# Designing a minibinder for a NifU family SUF system FeS assembly protein from Lactobacillaceae

Target sequence: MGLAKLNELYKTVIIDHAQFPRHKGELADPTGEKRLKNPTCGDVIKVSVVVKDGQINDVAFDGSGCTISQASASLMTTVLIGKDVKTARKLILAFSKLISGDEIDDEDEELLGDAAIVGTVAEFPTRIKCAALAWHAMDEVLNEEGSGASD

Starting binder: GEEERRALQQAEEMSDVLIFYAPRNPEGFLEIADELLAAVPHMSPELREELLRRLERDYREYVEYRGEDSRFARVMKRFIERFRRQ

All structures and binding outcomes here are computed predictions, not assay results.

## Round 1

Problem: How do the binder mutations I32S and R57K change predicted binding?

Solution: They erode it sharply, leaving no reliable pose. In the starting design, which remains the reference, I32 in helix 2 rests on target L6 and R57 in helix 3 on target T126. Serine's smaller, polar side chain may cost hydrophobic contact, but either mutation could be responsible.

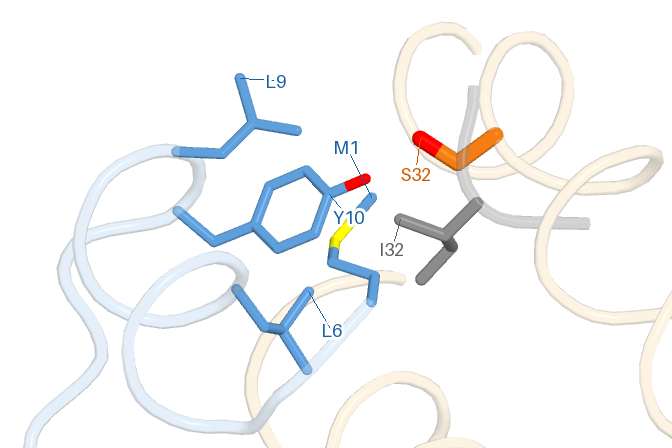
I32S on the earlier pose near target L6, with old side chains gray, new ones orange and target residues blue. These views use one predicted model apiece and draw its polar contacts as dashes; the text goes by what most predictions agree on, which may be fewer bonds.

## Round 2

Problem: S15D with E61H: keep or toss?

Solution: Toss; predicted binding is far worse, with no dependable pose. Binder S15 only grazes target R127, whereas E61 in helix 3 lies against target F124, P125 and T126 and hydrogen-bonds to T126. Histidine may be unable to reproduce the carboxylate's bonds.

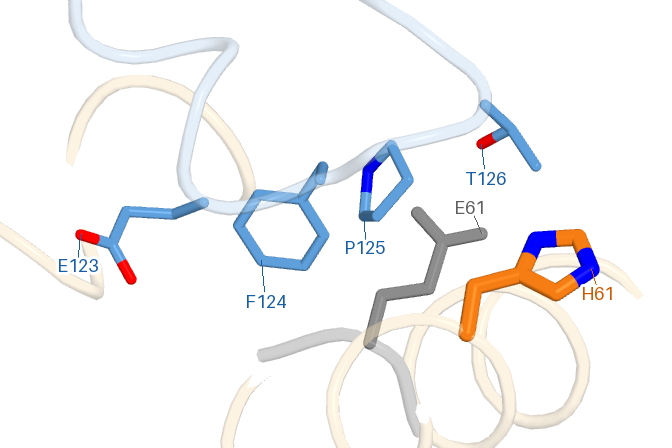
E61H beside target F124, P125 and T126.

## Round 3

Problem: True or false: Q10E with Y65R would boost affinity.

Solution: True, predicted affinity rises, and this becomes the reference. In helix 1, position 10 gives up target M1. In helix 3, tyrosine lies against target A122 and E123; arginine hydrogen-bonds to the A122 backbone and contacts E123 and P125. Its positive charge plausibly suits the acidic E123.

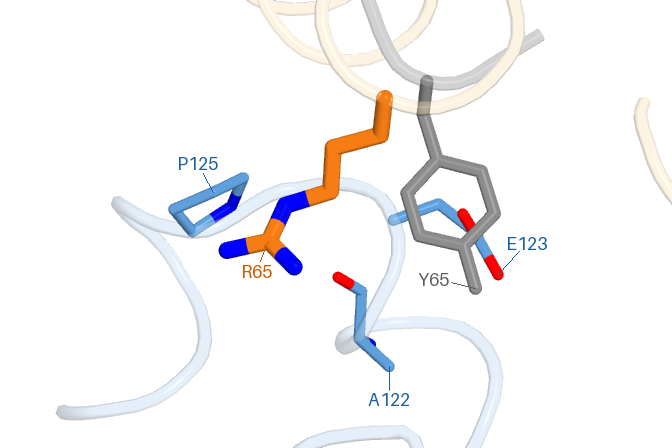
Y65R beside target A122, E123 and P125.

## Round 4

Problem: What do E13I and F20L do to modelled binding?

Solution: They boost it, giving a new reference. Both sit in helix 1. E13 scarcely reaches the target, while isoleucine offers a nonpolar surface to target L3. F20 spans target I14, I68, I117, V118, T120 and V121; leucine retains only I14, though binder I19 gains target I68. A smaller side chain may let the helix settle better.

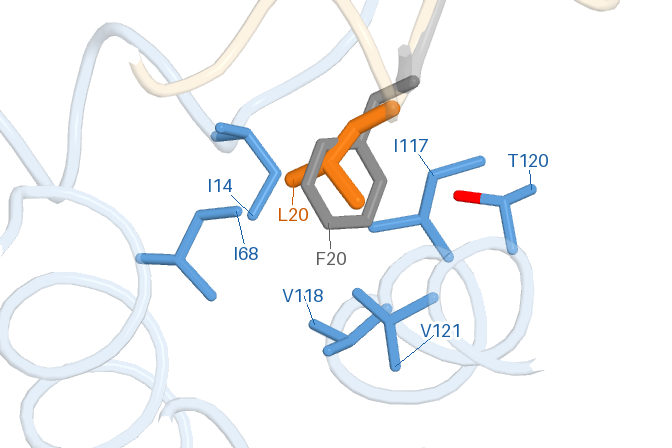
F20L among target I14, I68, V118 and V121.

## Round 5

Problem: Should I13V with E61K be kept or tossed?

Solution: Tossed; predicted binding collapses, and no convincing pose emerges. Valine shortens the side chain touching target L3. Lysine replaces the carboxylate bonded to target T126 with a positive charge near target R127, making it the likelier culprit.

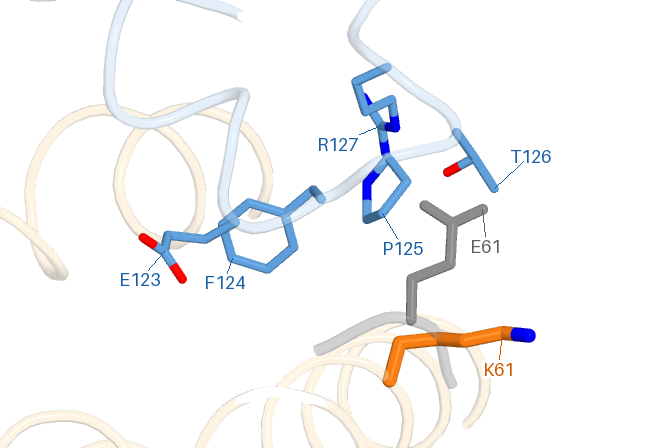
E61K beside target T126 and R127.

## Round 6

Problem: True or false: M14G with N25R would raise affinity.

Solution: False; computed affinity stays about level, and the reference stands. Glycine in helix 1 largely surrenders methionine's contact with target L6, but binder V17 picks it up. Loop residue 25 keeps its backbone hydrogen bond to target Y10 and adds a bond to the target L9 backbone. Gains and losses may cancel.

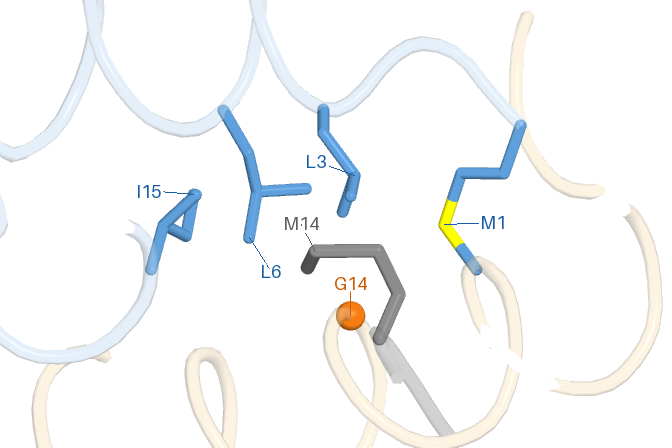
M14G near target M1, L3 and L6.

## Round 7

Problem: Explain how I32F and R65Y alter predicted binding.

Solution: They erode it, so both are dropped. Position 32 trades target K5 and L6 for L6, L9 and Y10. Tyrosine at 65 still touches target E123 but cannot form arginine's salt bridge, and binder D16 loses a hydrogen bond to target T67. These polar losses may outweigh the added aromatic contact.

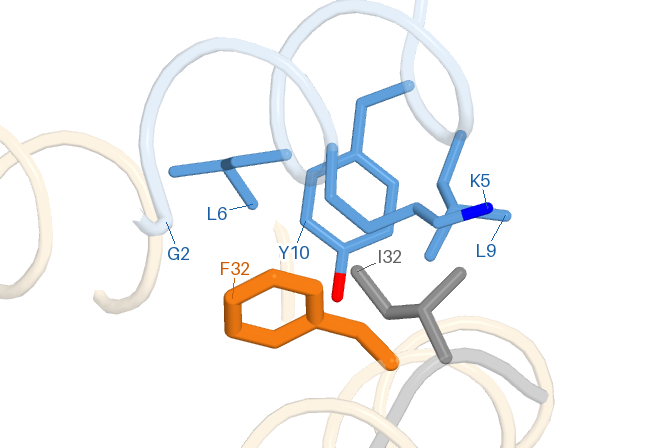
I32F near target L6, L9 and Y10, with the old binder laid onto the new pose.

## Round 8

Problem: S44P with E68S: keep or toss?

Solution: Keep; predicted binding improves, and the reference takes both mutations. Neither loop position steadily touches the target before or after, though binder I13 gains target I15. Proline might stiffen its loop, but the contacts offer little explanation.

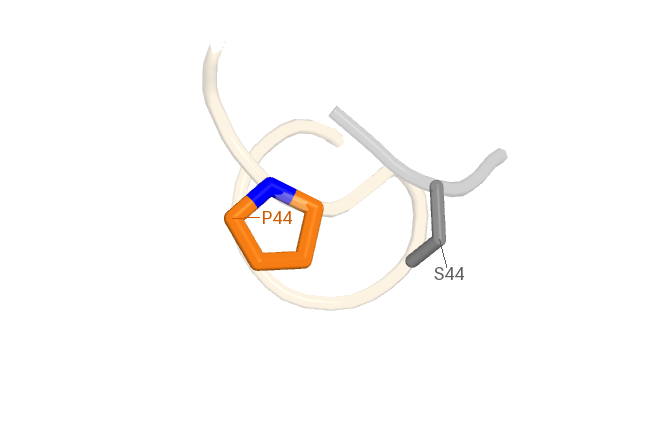
S44P, with no target residue close enough to draw.

## Round 9

Problem: True or false: P23R with Y62R would strengthen binding.

Solution: False; predicted affinity plunges, and the binder has no reliable pose. Loop residue P23 and helix 3 residue Y62 both lean on target F124. Two charged, flexible arginines probably cover that aromatic ring poorly.

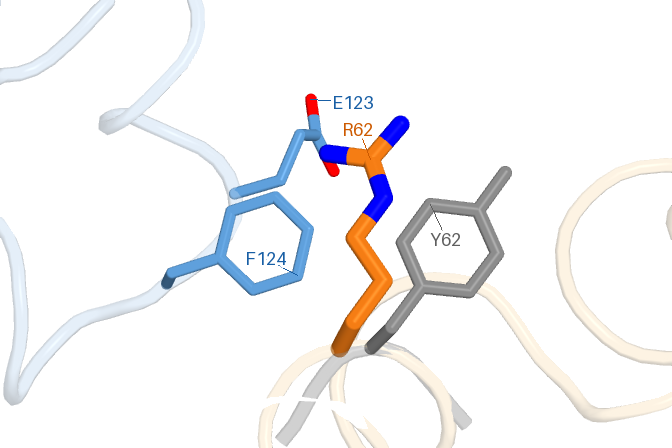
Y62R on the earlier pose beside target E123 and F124.

## Round 10

Problem: How does modelled binding respond to I19Y, R57Q, E61N and R66N?

Solution: It deteriorates badly, with no trustworthy pose. Tyrosine may crowd the site I19 fills among target I68, V121, F124 and R127. The other mutations alter both side chains contacting target T126 and remove R66's salt bridge to target E123. The blame cannot be apportioned.

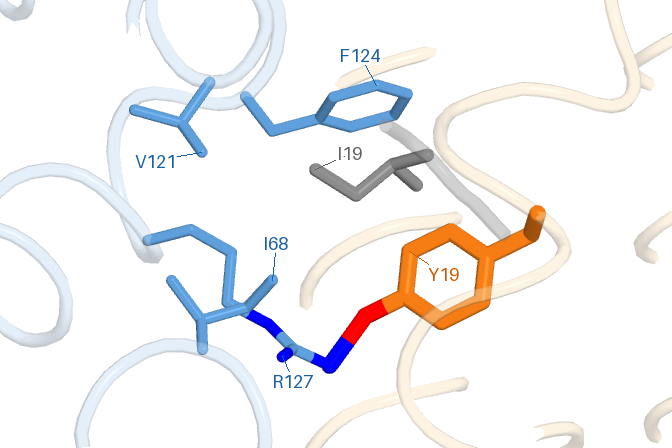
I19Y among target I68, V121, F124 and R127.

## Round 11

Problem: Keep or toss I19P with K77R?

Solution: Toss; binding is predicted to be far worse. In helix 1, proline loses isoleucine's contacts and only brushes target F124. The pose shifts, separating binder V17 from target I68 and binder L20 from target I14. Position 77, in helix 4, makes no steady target contact either way.

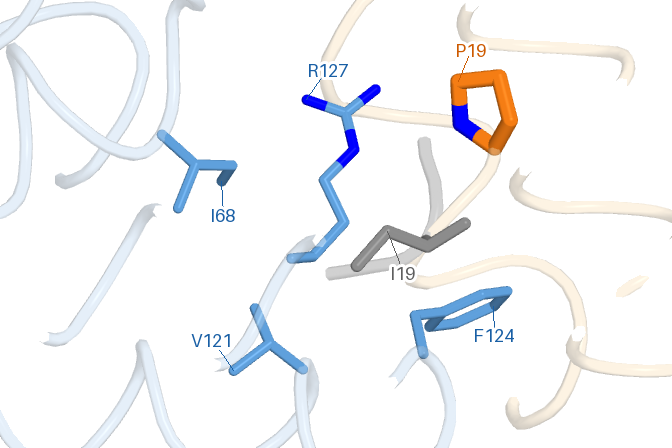
I19P near target I68, V121, F124 and R127.

## Round 12

Problem: True or false: L18I, I19P, E27G and R71E together would boost affinity.

Solution: True, predicted affinity goes up, and all four enter the reference. Compared with isoleucine, P19 gives up target V121 and R127 but holds I68 and F124, adding a backbone hydrogen bond to target T120. Binder Y62 gains target E123, and binder F72 gains target F124. Positions 18, 27 and 71 have no steady target contacts. Given round 11, proline's effect apparently depends on the accompanying mutations.

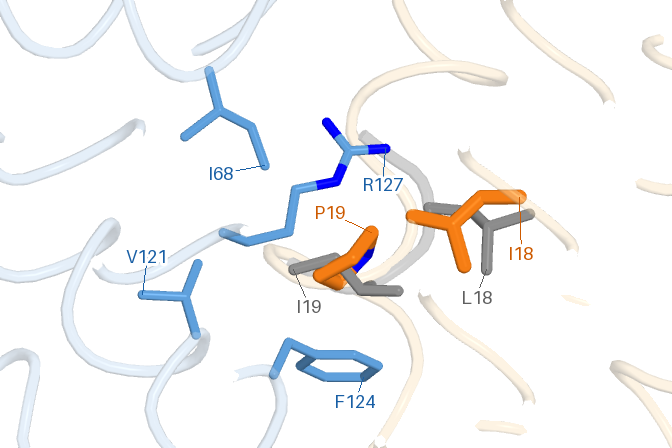
I19P and L18I near target I68 and F124.

## Round 13

Problem: What happens to predicted binding with E10Q and L20F?

Solution: It erodes sharply, and both reversions are discarded. Position 10 leaves target I15 for L3 and Q19. L20, now nestled among target I14, I68, V118 and V121, makes a backbone hydrogen bond to target T120. Phenylalanine gains I117 but loses I68 and that bond. As round 4 also suggests, leucine may fit better, though neither round isolates it.

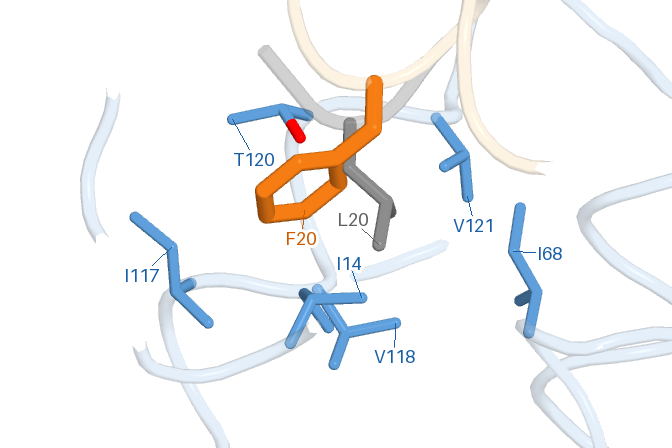
L20F among target I14, I68, I117 and T120.

## Round 14

Problem: V17A with E31D: keep or toss?

Solution: Either; predicted binding is about the same, so the reference stays. In helix 1, alanine retains target I14 but loses valine's contacts with target T67 and I68. Binder M14 and Y21 gain target I14, perhaps compensating. Position 31 remains without steady contact.

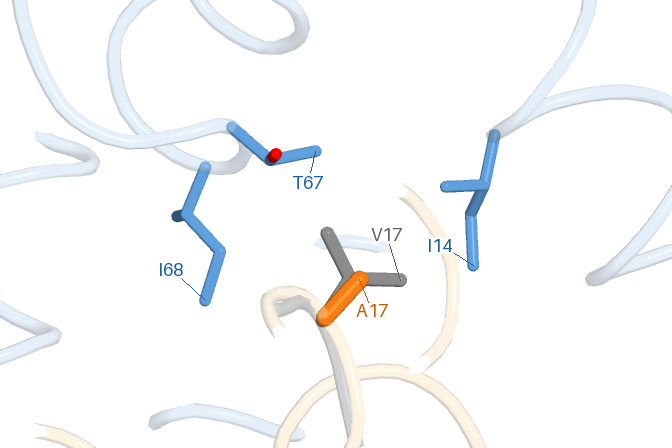
V17A beside target I14, T67 and I68.

## Round 15

Problem: True or false: F29D with E31Q would improve affinity.

Solution: False; computed affinity falls steeply. Neither helix 2 position steadily touches the target in the reference. In the shifted pose, D29 grazes target Y10 and Q31 meets target L6 and Y10, while binder E10 and I13 lose target I15. Replacing a hydrophobic ring with a charge may disturb the binder's own core.

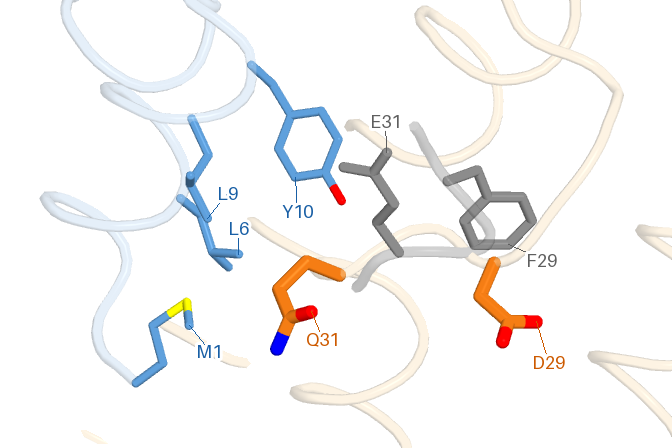
E31Q and F29D near target L6 and Y10, with the old binder laid onto the new pose.

## Round 16

Problem: How do E31K and R54E affect predicted binding?

Solution: They weaken it greatly. Position 31 gains target L9, but helix 1 again loses contacts with target I15 and Q19. In helix 3, R54 lies along target C66 and R127, whereas glutamate hardly reaches R127. Arginine's length may matter more here than an opposite charge.

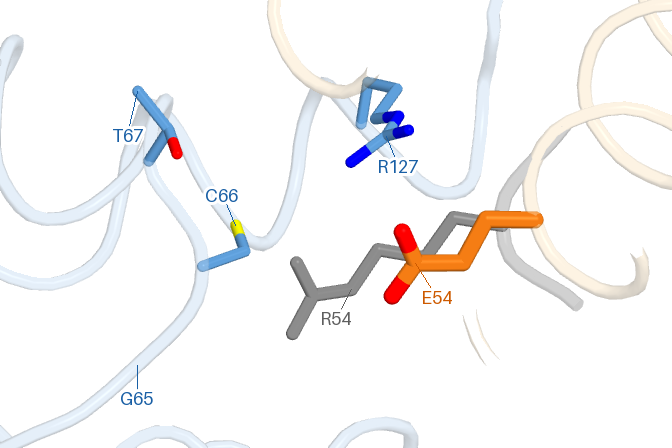
R54E near target C66 and R127.

## Round 17

Problem: Is E10K with G28R one to keep or toss?

Solution: Toss; modelled binding is much worse. Position 10 retains target I15 and adds bonds to the target N7 and Y10 backbones. Position 28, formerly just skimming target N7, bonds to the target L9 backbone. However, the pose shifts and binder Q9 loses its hydrogen bond to target Q19, so the new bonds may come at the expense of overall fit.

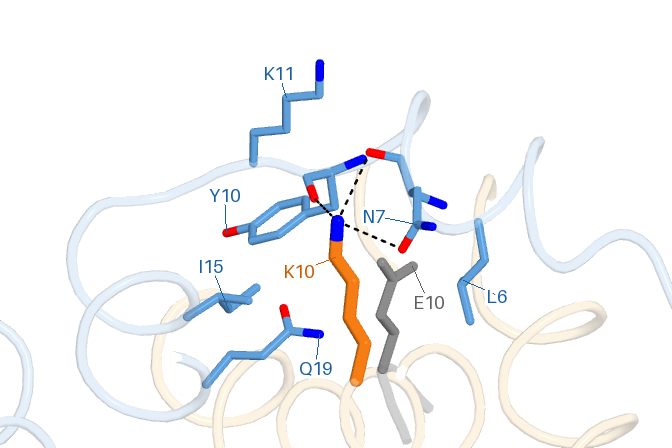
E10K near target N7, Y10 and I15.

## Round 18

Problem: True or false: N25F with D58N would boost affinity.

Solution: False; predicted affinity drops sharply, with no credible pose. Loop residue N25 is only in marginal contact with target L3 and N7. D58 in helix 3 touches target F124 and forms a salt bridge with target R127. Neutral asparagine cannot preserve that charge pairing, the likelier cause.

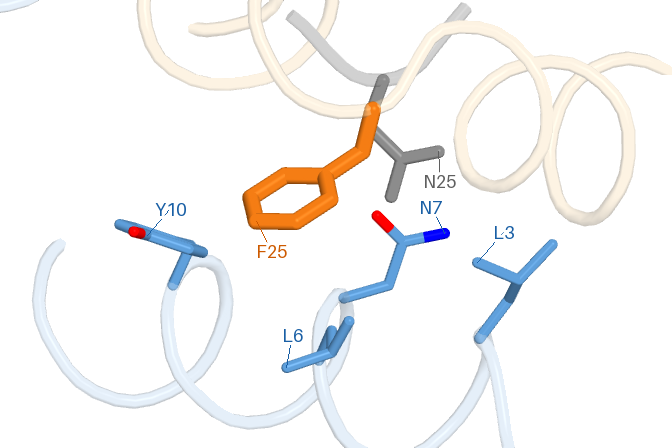
N25F near target L3, N7 and Y10.

## What the target wants

The best design comes from round 12 and carries Q10E, E13I, L18I, I19P, F20L, E27G, S44P, Y65R, E68S and R71E. It is predicted to bind far better than the start, with a confidently modelled interface.

Final binder: GEEERRALQEAEIMSDVIPLYAPRNPGGFLEIADELLAAVPHMPPELREELLRRLERDYREYVERRGSDSEFARVMKRFIERFRRQ

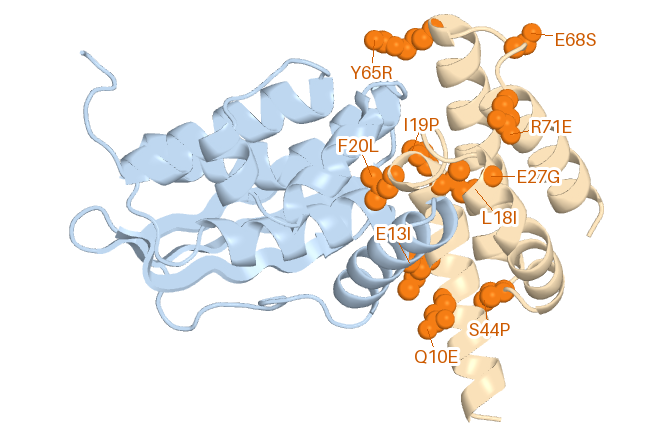
The final complex, with the target pale blue, the binder pale orange and side chains that differ from the start as orange spheres.

The predictions favor nonpolar side chains along binder helix 1: I13 against target I15, and V17, P19 and L20 over the patch around target I14 and I68. Position 17 tolerates alanine, while proline at 19 works only in some contexts. Binder P19, P23, Y62 and F72 cover target F124 with rings.

They also favor specific polar partners: acidic D16 and D58 for target R127, E61 for target T126, arginines at 65 and 66 beside target E123, and the long R54 along target C66.

Because mutations come in groups, individual assignments remain inferences. Still, the predictions argue against replacing E61, neutralizing D58, placing positive charges on target F124, putting bulky aromatics at 19 or 20, and adding peripheral contacts that displace helix 1.